Mutating an antibody Fv against a Photobacterium EF-hand protein

The target is an EF-hand domain-containing protein from Photobacterium, possibly just one domain of it. Its site is a largely helical surface, with the N-terminus and a few loop residues alongside. Every complex described here is a computed model, and every binding outcome is a prediction, not a measurement.

Target sequence: MAIYHDKFIEAKVVQQGKVSSGDIMGAFPLDLKRANEILKFYSVKNTGSIEYSDIEHLYKQTDSFRPLYHNCDPDEVIKAIGLLFK

Starting antibody: VH: EVQLVESGGDLVKPGGSLKLSCAASGFTFSNSFMSWVRQTPDKRLEWVATIYFGDDFIYYPDTVKGRFTISRDNAKNTLYLQMSSLKSEDTAMYYCTRIGDGGDPVTHPMDYWGQGTSVTVSS VL: NIMMTQSPSSLAVSAGEKVTMNCKSSQSYPEEVLFLIKLAWYQQKPGQSPKLLIYWVSKRYSGVPDRFTGSGSGTDFTLTISSVQTEDLAVYYCHQEDVNGLQTFGGGTKLEIK

Predicted starting complex, target first:
Amino acid sequence: MAIYHDKFIEAKVVQQGKVSSGDIMGAFPLDLKRANEILKFYSVKNTGSIEYSDIEHLYKQTDSFRPLYHNCDPDEVIKAIGLLFK
Amino acid sequence: EVQLVESGGDLVKPGGSLKLSCAASGFTFSNSFMSWVRQTPDKRLEWVATIYFGDDFIYYPDTVKGRFTISRDNAKNTLYLQMSSLKSEDTAMYYCTRIGDGGDPVTHPMDYWGQGTSVTVSS
Amino acid sequence: NIMMTQSPSSLAVSAGEKVTMNCKSSQSYPEEVLFLIKLAWYQQKPGQSPKLLIYWVSKRYSGVPDRFTGSGSGTDFTLTISSVQTEDLAVYYCHQEDVNGLQTFGGGTKLEIK
């Protein structure tokens, strides 16, 4: 699992309070199955920080959210990923 | 102190099977991600398998996919590698490795390696 | 797949000399993305298992002496030993994980002390 997947998820959650498989597929050259796996992996690895919404079909930030990576500017992360995976 | 002790390496014939074990201690095994990496006789290192959780999030390179199975028993603090359909190319020293420190598994790559167990596949 | 090519394959130096060894990636990494990449260096002394030295291009693992420095961008990454000690006799491997999680090691650089 790549560190930049996790940093991207955290950047989106910090900015928007949520993250979807569409967000992953828009940033990385990945299919839906892989995007869902990446999100599920993050949710299990960082238990309680995000939870899946059956209504919205995406993951939402919880009150218990704690990022795995500190000192990461969400804007910098998203821009850098855009440069790496155009 | 972190310890990883591999065992089960042996001499086997092509087409044979072998199960490797890795006994872990000195850290919270159930929170840690684990890998197998092998070193071939020409000293090249090759990643073999990674397991993040029990039956979920298991990854292999194409060279071993379908022939090798990584598994873990968190109650016994033990990592396994079941190898089947062995080829001469699988001859190597097999290292058990830890990814990260158990509490923050994404901050370090393979930060601790065992001493290895030797597998020879020869007719 | 990302390929990692190390050079030189071996070198010999006297204790106290500066050593630089290279790892070339088939993927280019501009300086702006370096904080995202999983590029690492491992040291394997004779008869021992590999040990982590450097991760994330330039971050020293706990207990690694200051004389070990990782750097690089674009396709070219380096491990530098500023003043080689006799205990630094080892093979050094670079390592990277690609976007799909495939892990790749370089072929290694053998460092000998004259």

Numbering runs sequentially along each chain. Antibody residues are marked heavy-chain or light-chain, and unmarked residues belong to the target. At the start, heavy-chain aromatics gather around F41, while the light chain covers I3, Y4 and the helix containing A80 and L84. Each round mutates the best design so far, called the template.

Round 1. Heavy-chain Y59I/light-chain G101K ranks lower than the starting template. The CDR-H2 tyrosine lies against M1 and hydrogen-bonds to E37, while the CDR-L3 glycine only brushes M1 and R34. Isoleucine cannot make that bond, and lysine brings bulk and positive charge near R34. Either could hurt, but the variant has no reliable pose to inspect.

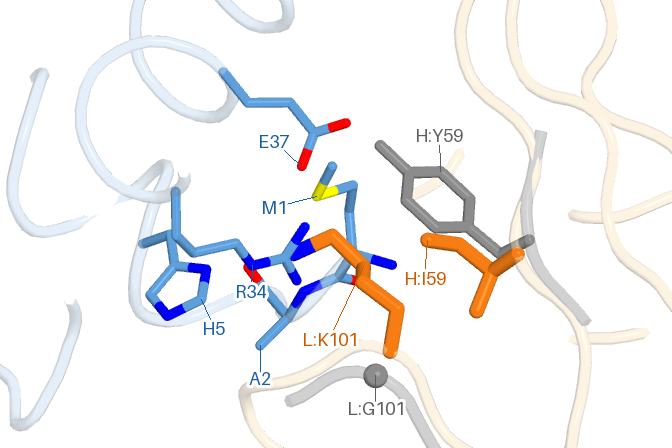
Heavy-chain Y59I/light-chain G101K overlaid on the template's pose near M1, R34 and E37, with old side chains gray, new ones orange and target residues blue. In every panel, a dashed line is a polar contact in that particular model; the discussion ignores those that don't recur across predictions.

Round 2. Heavy-chain D56S/H108D ranks higher and becomes the template. Neither original residue keeps a steady contact. Now the CDR-H2 serine hydrogen-bonds to E37, which an aspartate would tend to repel, and the CDR-H3 aspartate rests against I3. The pose shifts: heavy-chain F57 leaves K40 and gains R34 and I38, while heavy-chain Y52 loses F41 and its bond to the M1 backbone. Credit belongs to the pair.

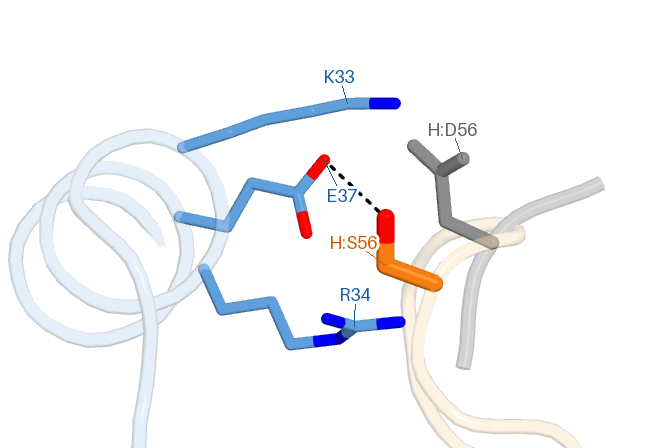
Heavy-chain D56S beside K33, R34 and E37, with the old binder overlaid on the new pose.

Round 3. Heavy-chain Y52K/G54K scores far below the template. In CDR-H2, the tyrosine touches M1 and the glycine has no lasting contact. No dependable pose emerges. Losing the ring, restricting the backbone or adding positive charge might each contribute.

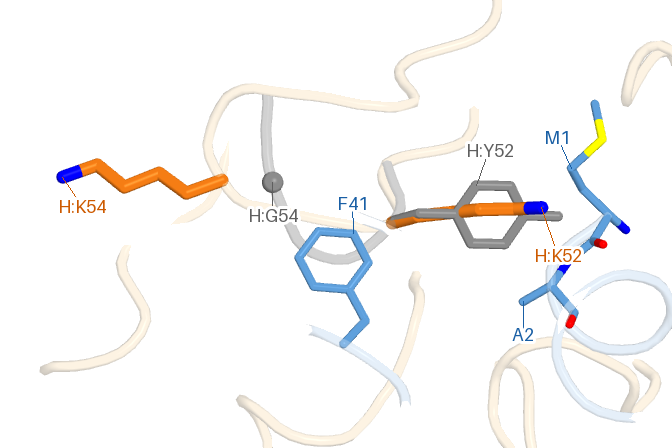
Heavy-chain Y52K/G54K overlaid on the template's pose near M1, A2 and F41.

Round 4. Heavy-chain Y59F/light-chain N100R ranks about level, so the template stays. Phenylalanine meets M1 as tyrosine does, and the CDR-L3 arginine, like the asparagine, just grazes it. The tyrosine no longer bonds to E37 in this template, which may make its hydroxyl dispensable.

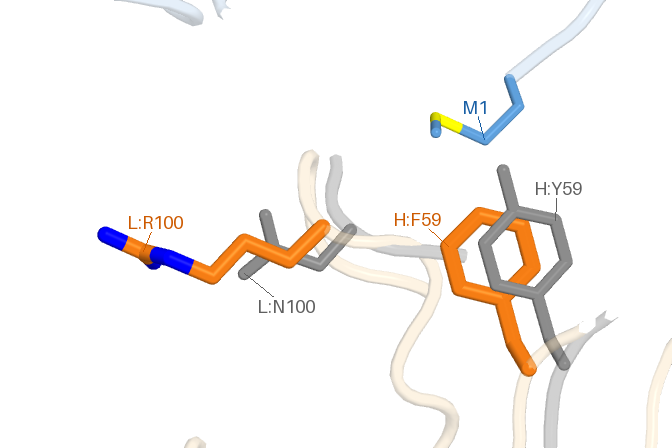
Heavy-chain Y59F/light-chain N100R beside M1.

Round 5. For heavy-chain S56A/light-chain F35Y, the predicted effect is strongly negative. Alanine removes the hydroxyl that bonds to E37, while tyrosine adds one to a CDR-L1 ring lying on E76, V77 and A80. Both are plausible costs, but they come together and the model cannot place the variant reliably.

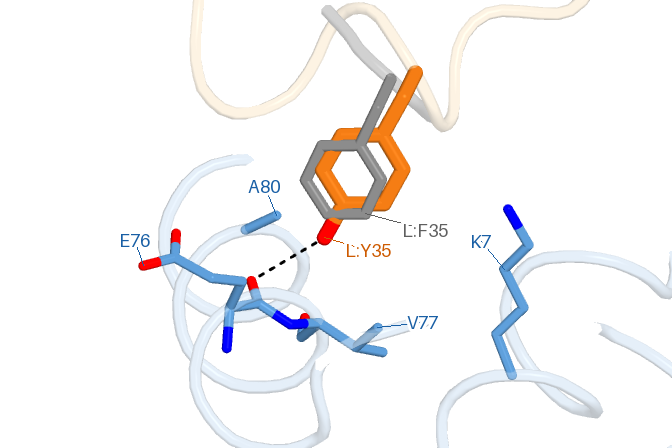
Light-chain F35Y near K7, E76, V77 and A80.

Round 6. Light-chain L36F ranks far lower. This CDR-L1 leucine nestles among Y4, K7, A80 and L84, and with phenylalanine the pose becomes uncertain. Both side chains are hydrophobic, so shape is the likely problem: a rigid ring may not fit between these helices.

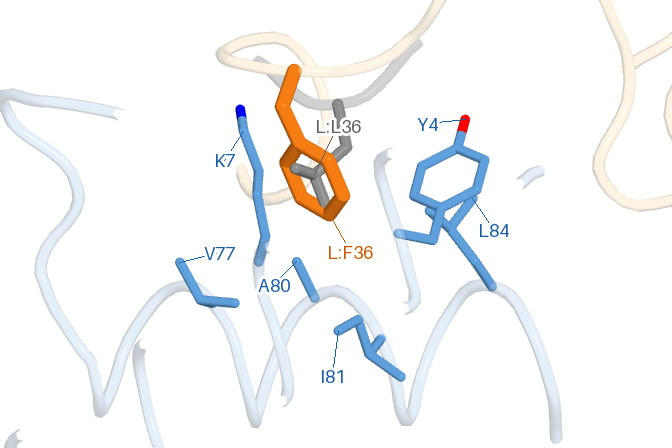
Light-chain L36F among Y4, K7, V77, A80, I81 and L84.

Round 7. Heavy-chain Y59K scores well below the template. The tyrosine leans on M1, whereas the lysine variant yields no trustworthy pose. A slender, charged chain may be a poor substitute for a flat surface against methionine.

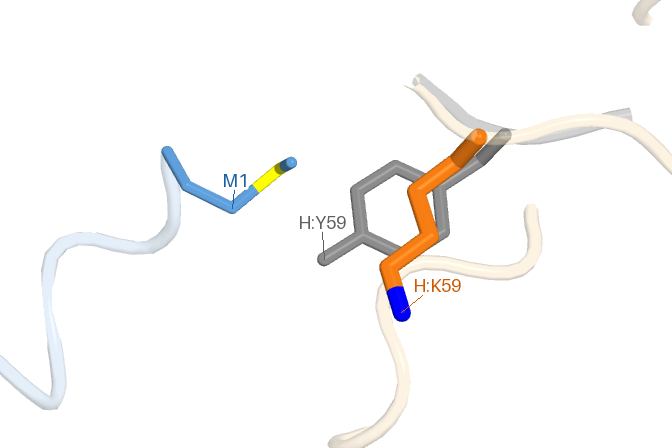
Heavy-chain Y59K next to M1.

Round 8. Heavy-chain G54N has a large negative predicted effect and leaves the pose unresolved. Contacts do not explain this, since the glycine holds none steadily. CDR-H2 may need glycine's backbone freedom or small size, which would also fit round 3.

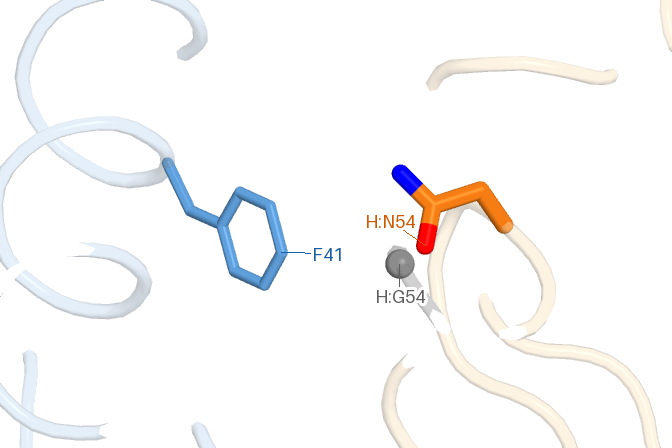
Heavy-chain G54N overlaid on the template's pose near F41.

Round 9. Light-chain K38I scores above the template and is carried forward. Both residues at this CDR-L1 position contact I3 and Y4, but isoleucine presumably suits those largely nonpolar neighbors because it buries no charge. Elsewhere, heavy-chain Y52 regains its bond to the M1 backbone, heavy-chain F53 reaches I38, and the heavy-chain S56 backbone bonds to R34.

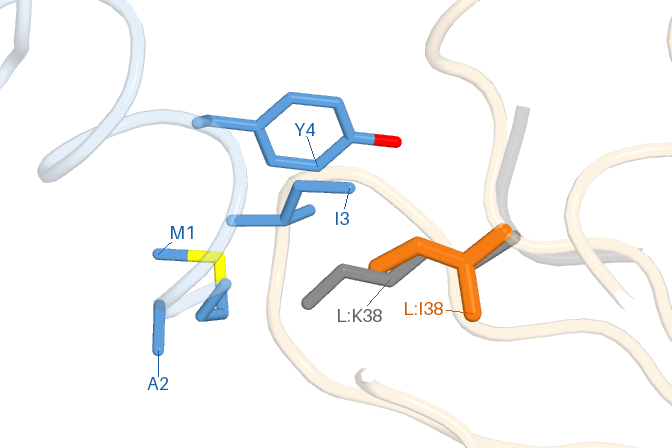
Light-chain K38I beside M1, A2, I3 and Y4.

Round 10. Light-chain V33M ranks much lower. The CDR-L1 valine sits against A80, L83 and L84, and methionine gives no convincing pose. This hydrophobic patch may prefer a compact side chain to a long, flexible one.

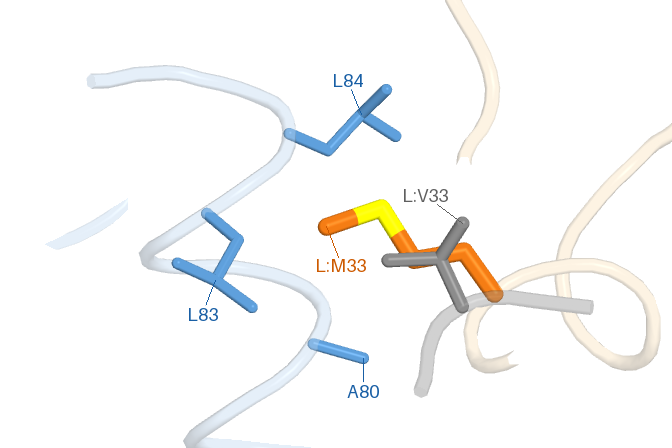
Light-chain V33M near A80, L83 and L84.

Round 11. With light-chain G101L, the predicted effect is negative. Leucine presses against M1, which glycine hardly reaches, and heavy-chain D101 gains a salt bridge to K45. However, heavy-chain Y52 loses its bond to the M1 backbone, and heavy-chain F53 leaves E37 and I38. Added bulk seems to disturb neighboring contacts, as it may in round 1.

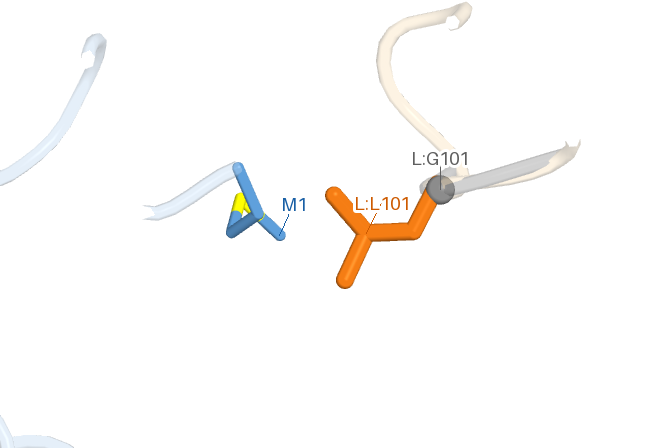
Light-chain G101L next to M1.

Round 12. Heavy-chain Y59K, now on the template containing light-chain I38, again ranks far lower. The tyrosine's light touch on M1 disappears, along with the heavy-chain Y52 bond to M1 and the contacts of heavy-chain F53 with I38 and heavy-chain F57 with L30. The ring may matter mainly as a support for CDR-H2.

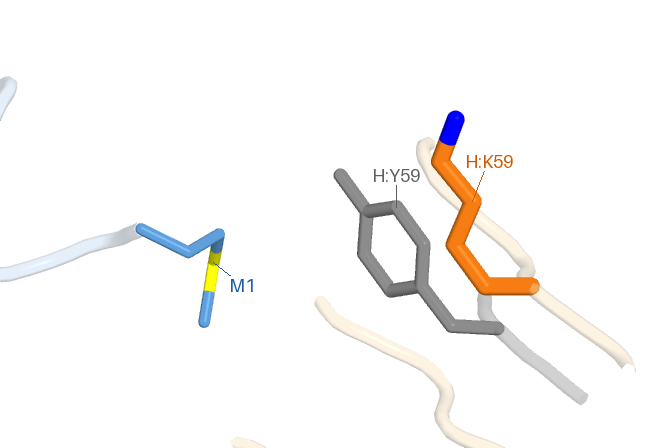
Heavy-chain Y59K near M1.

Round 13. Heavy-chain N31W/light-chain V33L scores below the template. The CDR-H1 asparagine skims F41 and K45, whereas tryptophan settles on V44. Leucine keeps A80 and L84 but loses L83, and CDR-H2 gives up contacts with R34 and I38. The result fits a preference for valine, as in round 10, though tryptophan could be responsible.

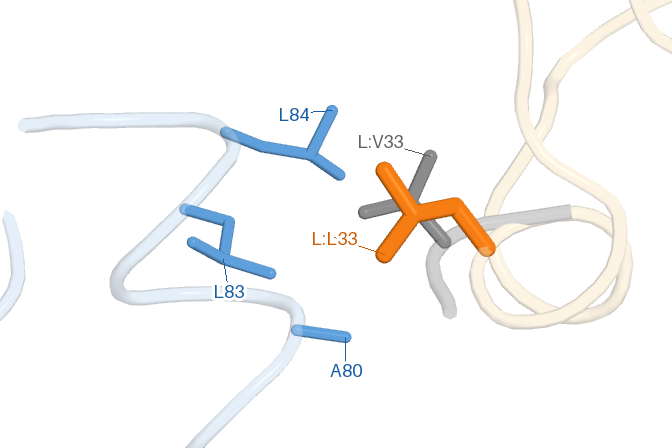
Light-chain V33L near A80, L83 and L84.

Round 14. Heavy-chain F57L ranks far below the template. The CDR-H2 phenylalanine spans L30, R34 and I38, but leucine holds none of them steadily. Heavy-chain Y52 and F53 also lose contacts, suggesting that the ring's reach and broad face anchor the loop.

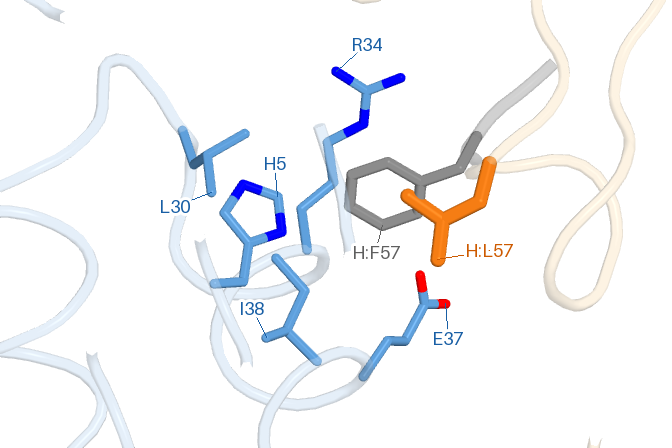
Heavy-chain F57L near H5, L30, R34, E37 and I38.

Round 15. For heavy-chain Y59R, the predicted effect is roughly neutral, and the template is kept. Arginine lies more fully on M1 than tyrosine does, and heavy-chain D108 gains a salt bridge to K7, while heavy-chain Y52 loses M1. Charge alone therefore cannot explain the lysine results. Arginine's flat guanidinium group may stand in for a ring, as neither lysine nor isoleucine could.

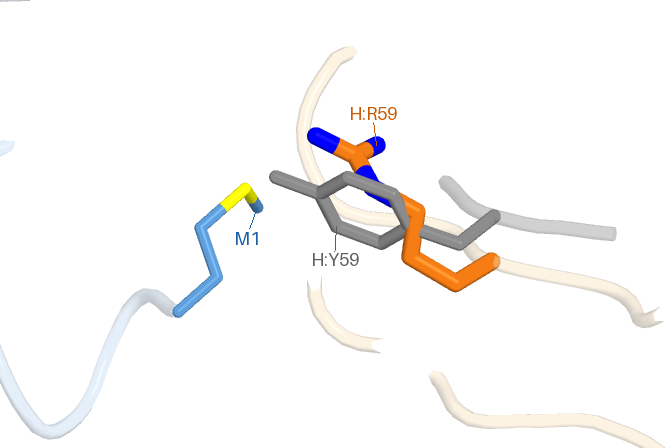
Heavy-chain Y59R beside M1.

Round 16. Heavy-chain F33Y ranks higher and becomes the template. The CDR-H1 ring keeps A2 and F41, adds I3, and now hydrogen-bonds to D6 and K45, although heavy-chain F57 loses L30. The hydroxyl probably helps because it finds polar partners without sacrificing the ring's packing.

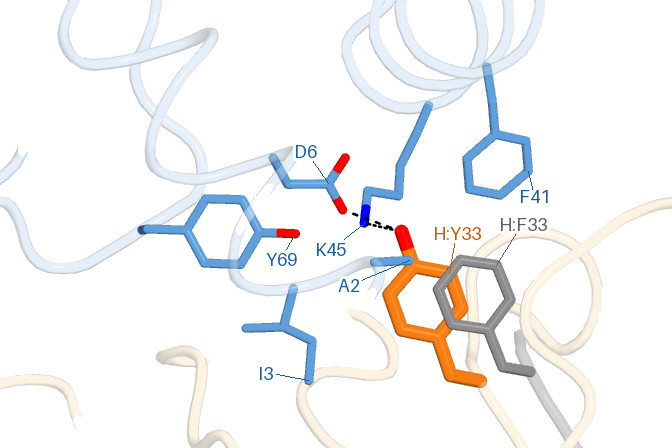
Heavy-chain F33Y among A2, I3, D6, F41, K45 and Y69.

The best design combines heavy-chain F33Y/D56S/H108D with light-chain K38I. It ranks far higher than the start, and its interface is modeled with confidence.

Final antibody: VH: EVQLVESGGDLVKPGGSLKLSCAASGFTFSNSYMSWVRQTPDKRLEWVATIYFGDSFIYYPDTVKGRFTISRDNAKNTLYLQMSSLKSEDTAMYYCTRIGDGGDPVTDPMDYWGQGTSVTVSS VL: NIMMTQSPSSLAVSAGEKVTMNCKSSQSYPEEVLFLIILAWYQQKPGQSPKLLIYWVSKRYSGVPDRFTGSGSGTDFTLTISSVQTEDLAVYYCHQEDVNGLQTFGGGTKLEIK

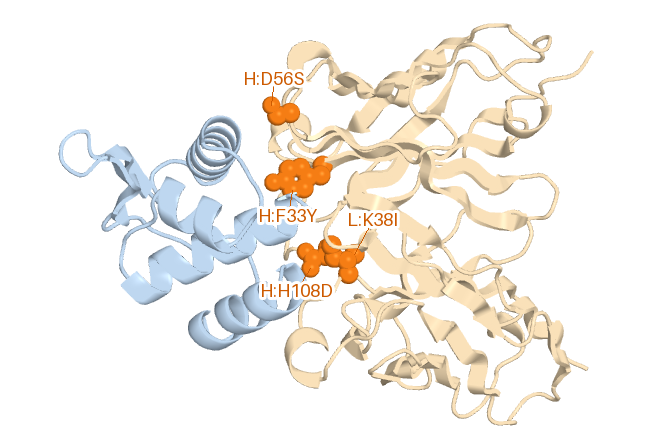
The final complex, with the target pale blue, the antibody pale orange and side chains that differ from the start shown as orange spheres.

The predictions favor heavy-chain aromatics over the target's N-terminus and the helix from R34 to K45. Heavy-chain Y33 covers F41 while bonding to D6 and K45, heavy-chain F57 rests on R34 and I38, and heavy-chain Y52 and F53 contact M1 and F41, respectively. Heavy-chain position 59 appears to need a flat group. A small hydrogen-bond donor, heavy-chain S56, suits E37, and heavy-chain D108 pairs with K7 in the final model, though these two are only introduced together.

On the other side, the models favor closely fitted hydrophobic residues: light-chain I38 against Y4, with light-chain V33, F35 and L36 along the helix from E76 to L84. They disfavor lysine at light-chain 38 or heavy-chain 59, larger side chains at light-chain 33 and 36, leucine at heavy-chain 57, and the replacements tried for the glycines at heavy-chain 54 and light-chain 101.